Point mutants of a nanobody against a nuclear transport factor 2 family protein

The target was a nuclear transport factor 2 family protein from Flavobacteriaceae.

Target sequence: MTKINIQADCNNAPKKEFLKDFNIAFASADTDFLLNHVDENIQWTIYGDKKIEGKKHFEKAILEMKNYVADEMNIFTIITHGVEAAVNGSMKIKDSIYNFCDIYQFKSLGVKPLQKCILMLSKKIRP

Starting nanobody sequence: QVQLQESGGGLVQAGGSLRLSCAASGNYGDVYTTGWYRQAPGKEREFVAAIPLFGITNYADSVKGRFTISRDNAKNTVYLQMNSLKPEDTAVYYCASGGGEYWGQGTQVTVSS

Co-folded model of the target and the binder:
Amino acid sequence: MTKINIQADCNNAPKKEFLKDFNIAFASADTDFLLNHVDENIQWTIYGDKKIEGKKHFEKAILEMKNYVADEMNIFTIITHGVEAAVNGSMKIKDSIYNFCDIYQFKSLGVKPLQKCILMLSKKIRP
Amino acid sequence: QVQLQESGGGLVQAGGSLRLSCAASGNYGDVYTTGWYRQAPGKEREFVAAIPLFGITNYADSVKGRFTISRDNAKNTVYLQMNSLKPEDTAVYYCASGGGEYWGQGTQVTVSS
Repeated sequence: MTKINIQADCNNAPKKEFLKDFNIAFASADTDFLLNHVDENIQWTIYGDKKIEGKKHFEKAILEMKNYVADEMNIFTIITHGVEAAVNGSMKIKDSIYNFCDIYQFKSLGVKPLQKCILMLSKKIRP
Repeated sequence: QVQLQESGGGLVQAGGSLRLSCAASGNYGDVYTTGWYRQAPGKEREFVAAIPLFGITNYADSVKGRFTISRDNAKNTVYLQMNSLKPEDTAVYYCASGGGEYWGQGTQVTVSS
């Protein structure tokens, strides 16, 4: 039920297409997709909150968030360089809007799996 | 195994305040989402508030503007600040993990008129 609006151009960039799909899966709580695309040693750092290490803990954390499916997700920009990438956008969850800027690191060579995700979330855009 | 323990309940006059605590302990199991629920005598347990990752707080309509949930990760503790209490807030308050795996034993809150 998540409304998806993609402003980013993923043209001919498999990593950008993957990051688009990964963020959509996160917004819609598609836990199987998320788990199949992170490394066993995934590091998930949520600034101002927690650092989550390992796929087992990552799974527990995303399962505990199943009730926080976004009503709307906008993806504004996707940038990739080498094994690193950034995605920014916004999500509407319940009655609040959140801006995010995520940093991703791929394990080494391919599009997947993700080895590291650093999330910066800023609550509430005022008009 | 994670154990959740509520504290801070008690008797308070209408219009008063209480702060509940939910402390997590045990085998260092991680609880990433914590919720507060309450059950008044003869009623179904109802949702009160939750704090998942990212601090995306959520409240039942009946407590919005009066209750505030917060988290101190260094202490593995989640708080429920309850202001402007009403007799209708009288209940046993439980904290629980977001997956429903772990529940506290409950703490009684009684609001007298």

All structures and binding effects reported here were predicted by computation, and none was measured.

Carrying D30N in CDR1 (residues are numbered sequentially along each chain), the nanobody was predicted to attach far less firmly than the starting design. Asp30 had only grazed target His57, Lys60 and Glu64, and the mutant could not be placed reliably on the target. A negative charge near Lys60 may have mattered, although such light contacts did not account for so large a loss.

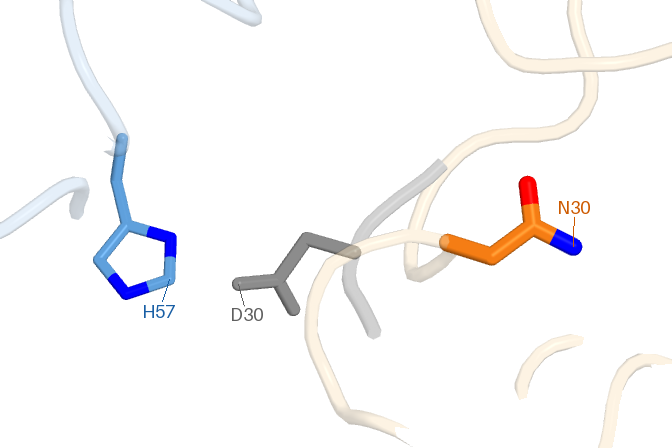
D30N overlaid on the earlier pose, with the old side chain in gray, the new one in orange and target His57 in blue. Each close-up shows one of several predicted models, with close polar atoms joined by dashes; some don't hold up in repeat predictions, and the text doesn't count them.

For F54L in CDR2, the predicted change in binding was negligible, and Phe54 was kept. Its ring had rested against target Phe26, Trp44, Ile46, Met65, Leu119 and Leu121. Leucine lost Trp44 and Leu121 but preserved the other contacts and the backbone hydrogen bond to target Asp49, suggesting that this hydrophobic pocket did not require an aromatic ring.

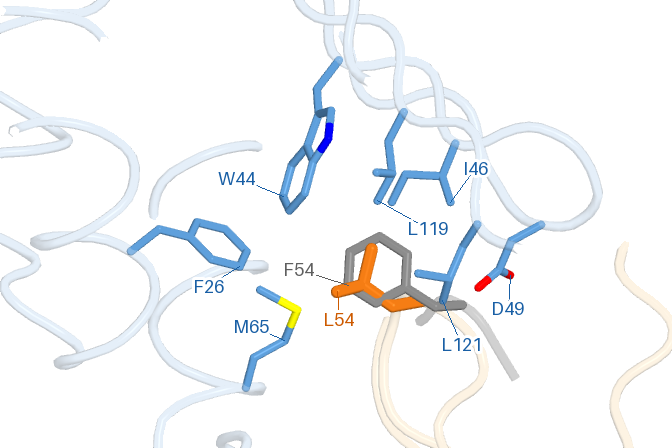
F54L among target Phe26, Trp44, Ile46, Asp49, Met65, Leu119 and Leu121.

Following L53I in CDR2, the nanobody was expected to bind less tightly. Leu53 had packed against target Trp44, Ile46, Lys50 and Met65, whereas the mutant gave no dependable binding geometry. Because the two side chains are equal in size, branching closer to the backbone probably spoiled the fit.

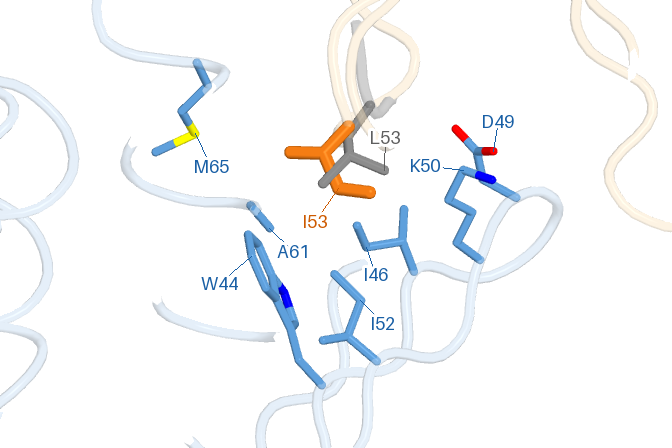
L53I with target Trp44, Ile46, Lys50 and Met65.

The V31L mutant showed much poorer predicted binding. Val31, in CDR1, had made only glancing contact with target Lys50 and Glu64, and the position of the mutant on the target was uncertain. The contacts did not explain the loss.

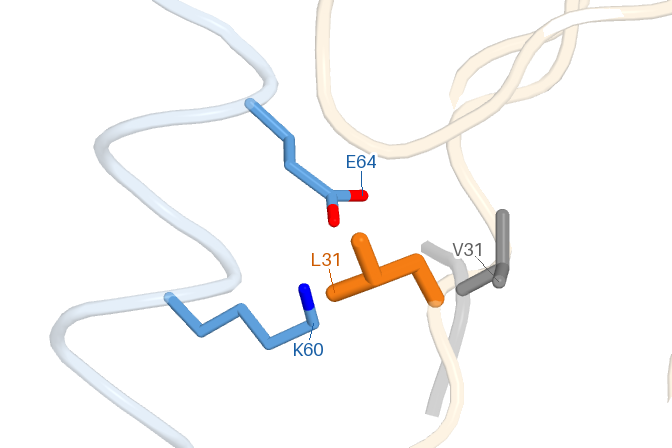
V31L superimposed on the earlier pose, beside target Lys60 and Glu64.

T57Q amounted to a downgrade in modelled binding. Neither threonine nor glutamine at this CDR2 position touched the target consistently, so any cause was presumably indirect.

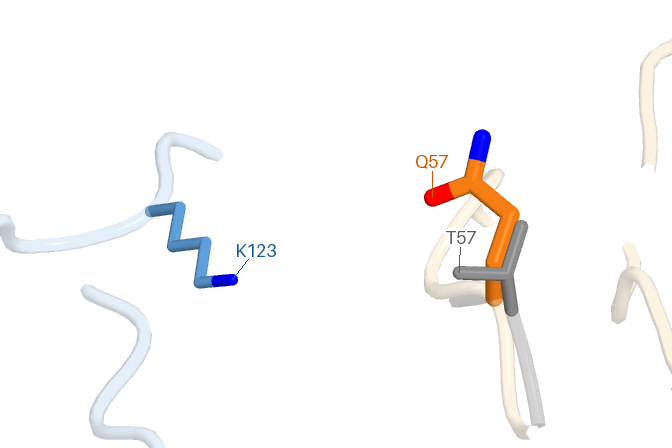
T57Q shown with target Lys123.

With T33L in CDR1, the nanobody was predicted to hold the target far less firmly. Thr33 had lain against target Glu64, hydrogen bonding to it through the nanobody backbone and to the Glu64 backbone through its hydroxyl. The mutant yielded no trustworthy complex, perhaps because leucine is both bulkier and nonpolar.

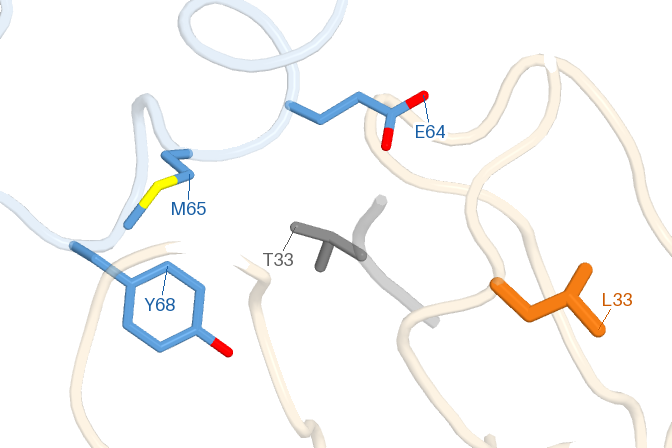
T33L overlaid on the earlier pose, with target Glu64, Met65 and Tyr68.

The computed effect of T33V on binding was a large decrease. Valine has nearly the shape of threonine, with a methyl in place of the hydroxyl, yet the arrangement against target Glu64 could not be recovered with confidence. This pointed to a role for the polar hydroxyl beyond size alone.

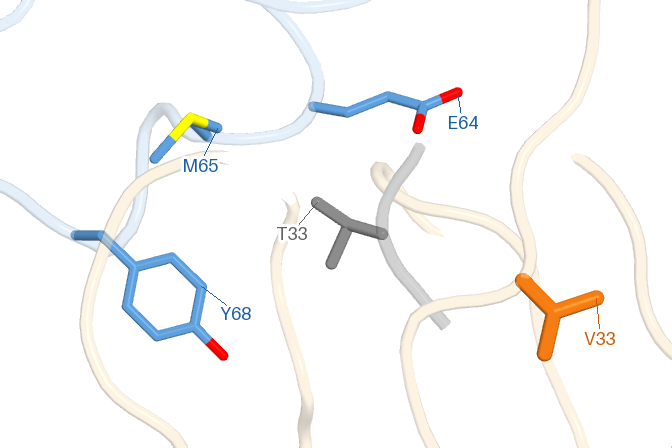
T33V set on the earlier pose, near target Glu64, Met65 and Tyr68.

After Y32D in CDR1, the nanobody was expected to bind much less tightly. Tyr32 had packed against target Lys50, Ile52, Lys60, Ala61 and Glu64, with a backbone hydrogen bond to Glu64. The mutant had no reliable placement. Aspartate was probably too short to cover this surface, and it may also have been repelled by Glu64.

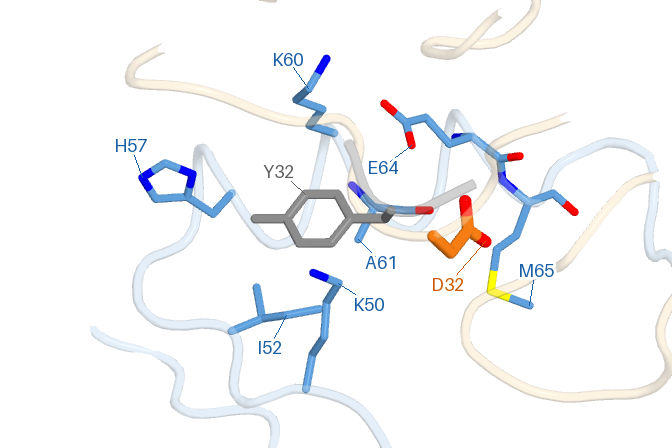
Y32D superimposed on the earlier pose, among target Lys50, Ile52, Lys60, Ala61 and Glu64.

The T33N mutant displayed far weaker predicted binding, and no convincing complex emerged. Asparagine can form hydrogen bonds, but its amide is larger than a hydroxyl and sits farther from the backbone. Polarity alone therefore seemed insufficient to reproduce the fit of Thr33 against target Glu64.

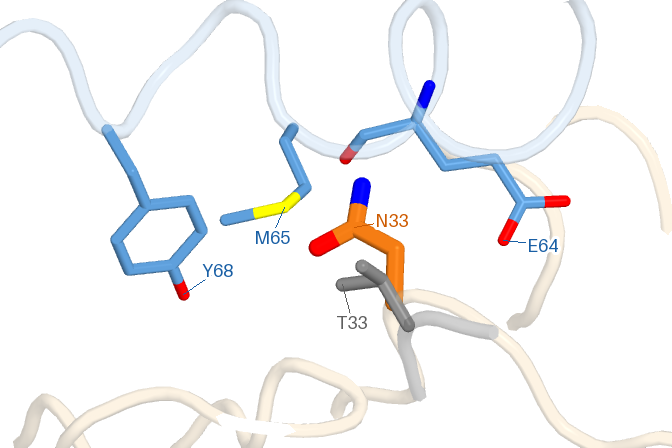
T33N overlaid on the earlier pose, beside target Glu64, Met65 and Tyr68.

Y32R represented a severe downgrade in computed binding. Arginine is long and could in principle pair with target Glu64, but the mutant settled into no credible binding mode. Its charge may have been unwelcome near target Lys50 and Lys60. Together with Y32D, the result suggested that this surface suited a broad, neutral ring better than a charge of either sign.

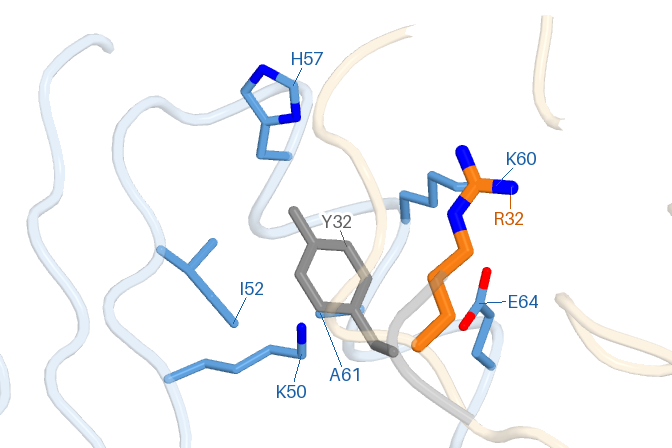
Y32R set on the earlier pose, with target Lys50, Ile52, His57, Lys60, Ala61 and Glu64.

Carrying A50R in CDR2, the nanobody was predicted to attach far more weakly. Ala50 had just brushed target Tyr68, and the contacts of the arginine could not be established. A long, charged side chain may not have fitted where a methyl group had been.

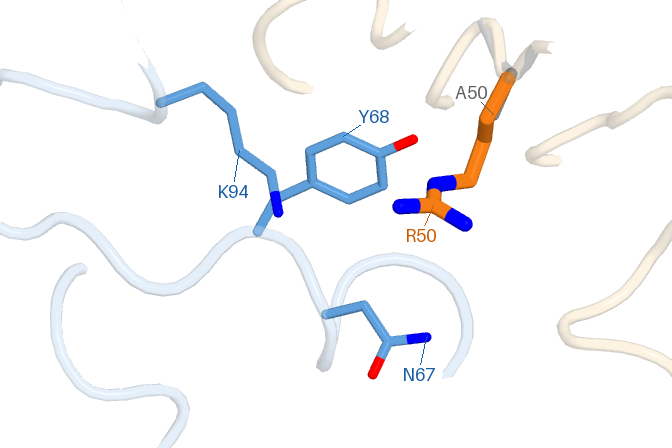
A50R superimposed on the earlier pose, near target Asn67, Tyr68 and Lys94.

For F54M, the computed change in binding was essentially nil, and the mutation was not adopted. Methionine kept the packing with target Phe26, Ile46 and Met65 and the backbone hydrogen bond to Asp49, while giving up Trp44, Leu119 and Leu121. As with leucine, a hydrophobic side chain reaching part of the pocket appeared to be enough.

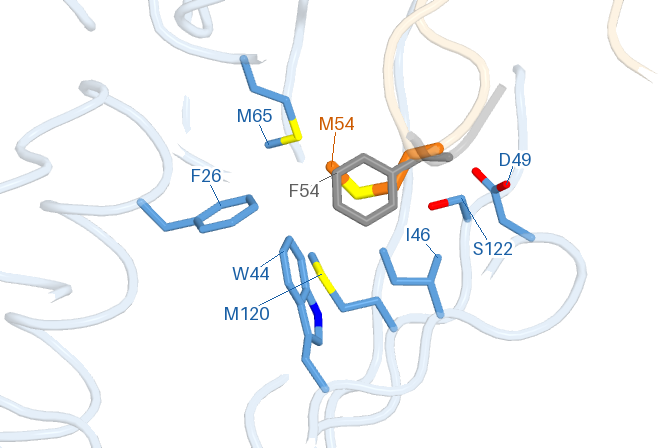
F54M among target Phe26, Trp44, Ile46, Asp49 and Met65.

Following T33I, binding was expected to be much looser, and the starting sequence remained the best design so far. Isoleucine branches like threonine but is larger and lacks the hydroxyl, and the contacts with target Glu64 gave way to an unresolved interface. The results with leucine, valine, asparagine and isoleucine implied that the position favored both compactness and polarity.

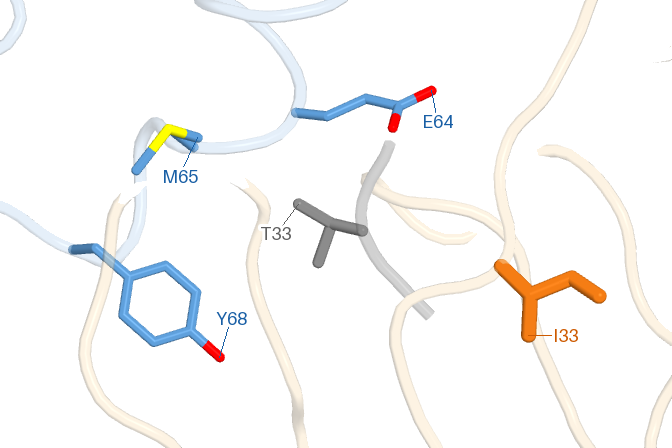
T33I overlaid on the earlier pose, with target Glu64, Met65 and Tyr68.

The N58D mutant showed better predicted binding and became the best design so far. Asn58, in CDR2, had simply leaned against target Lys94. Aspartate kept that contact, formed a salt bridge with the lysine, and both packed against and hydrogen bonded to target Tyr68. Nanobody Pro52 also gained contact with target Met65. The improvement plausibly came from a carboxylate that complemented both the lysine charge and the tyrosine hydroxyl without adding bulk.

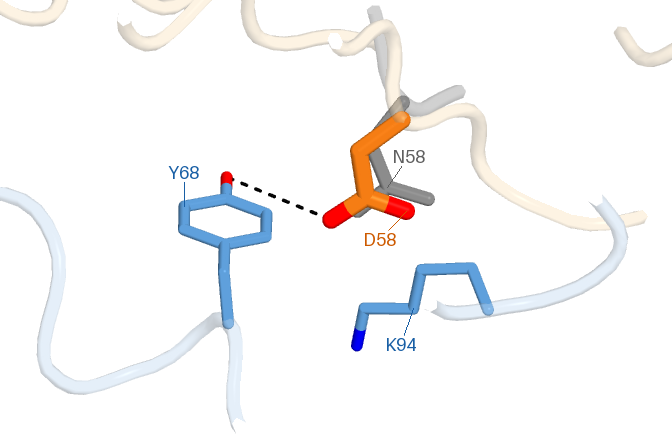
N58D with target Tyr68 and Lys94.

L53Y, added to the N58D design, was a step down in predicted binding and was discarded. Tyrosine retained target Ile46 and Met65 but exchanged Trp44 and Lys50 for Ile52 and Ala61, and nanobody Asp58 lost its hydrogen bond to target Tyr68. The larger ring may have shifted how CDR2 sat. As with L53I, the site appeared sensitive to side-chain shape.

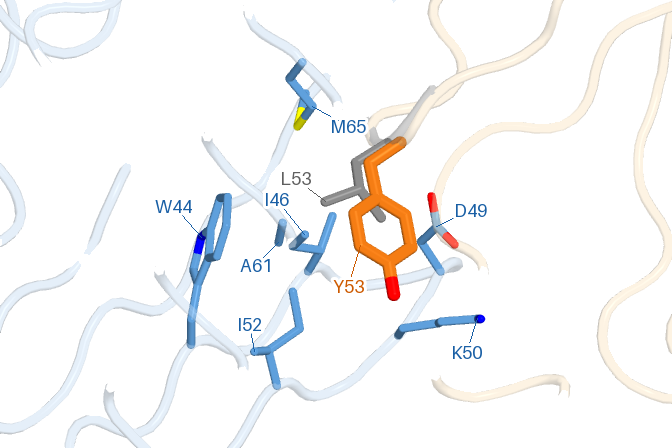
L53Y among target Trp44, Ile46, Lys50, Ile52, Ala61 and Met65.

With I56R in CDR2, the nanobody was predicted to attach far less firmly than the best design so far, which still carried N58D alone. Ile56 had nestled against target Ile93 and Tyr98, and the mutant could not be positioned with any certainty. Placing a long, charged group on this hydrophobic patch was the likely cost.

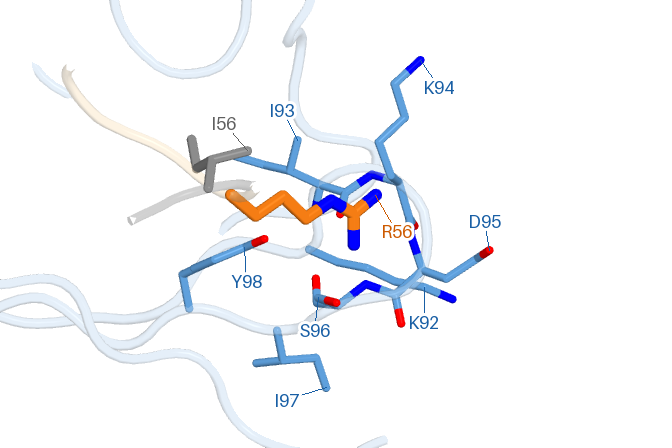
I56R set on the earlier pose, beside target Ile93, Lys94, Asp95 and Tyr98.

The computed effect of P52L, added to the N58D design, was an increase in binding, and the mutation was retained. Leucine at this CDR2 position touched target Met65 and Tyr68, as proline had. Elsewhere, nanobody Val31 gained a backbone hydrogen bond to target Lys50 and nanobody Leu53 reached target Ile52, while nanobody Thr33 lost its hydrogen bond to the backbone of target Glu64. Replacing the rigid proline may have let the loops settle more favorably. The lost bond also suggested that the value of Thr33 did not rest on that interaction alone.

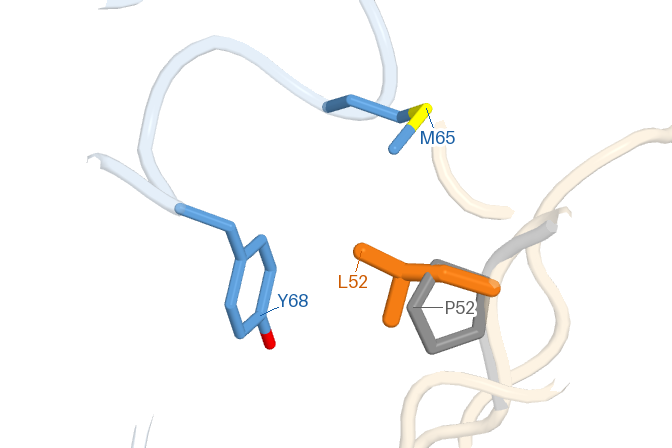
P52L with target Met65 and Tyr68.

The best design overall combined P52L and N58D. It was predicted to bind far better than the starting nanobody, with moderate confidence in the modelled interface.

Final nanobody sequence: QVQLQESGGGLVQAGGSLRLSCAASGNYGDVYTTGWYRQAPGKEREFVAAILLFGITDYADSVKGRFTISRDNAKNTVYLQMNSLKPEDTAVYYCASGGGEYWGQGTQVTVSS

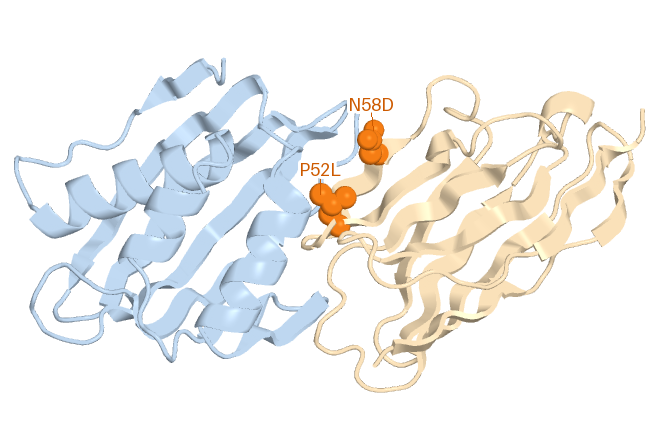
The final complex, with the target in pale blue, the nanobody in pale orange and its Leu52 and Asp58 side chains as orange spheres.

Overall, the predictions favored a hydrophobic CDR2, with nanobody Leu52, Leu53 and Phe54 covering the target surface around Phe26, Trp44, Ile46, Met65 and Tyr68, and nanobody Ile56 covering target Ile93 and Tyr98. Position 54 accepted leucine or methionine, whereas position 53 preferred leucine to both alternatives tested. Beside this core, an aspartate at position 58 suited target Lys94 and Tyr68. In CDR1, the predictions favored the neutral ring of Tyr32 and the small, polar Thr33 against the target helix bearing Glu64. Nanobody Lys64, Arg71 and Glu101 formed salt bridges with target Asp95, Asp49 and Lys60, respectively, but their contributions were not tested.

The predictions disfavored a charge at nanobody position 32, arginine at 50 or 56, and every tested replacement of Thr33. They also favored keeping Asp30, Val31 and Thr57, where modest changes weakened computed binding even though these residues had made little or no contact with the target in the starting design.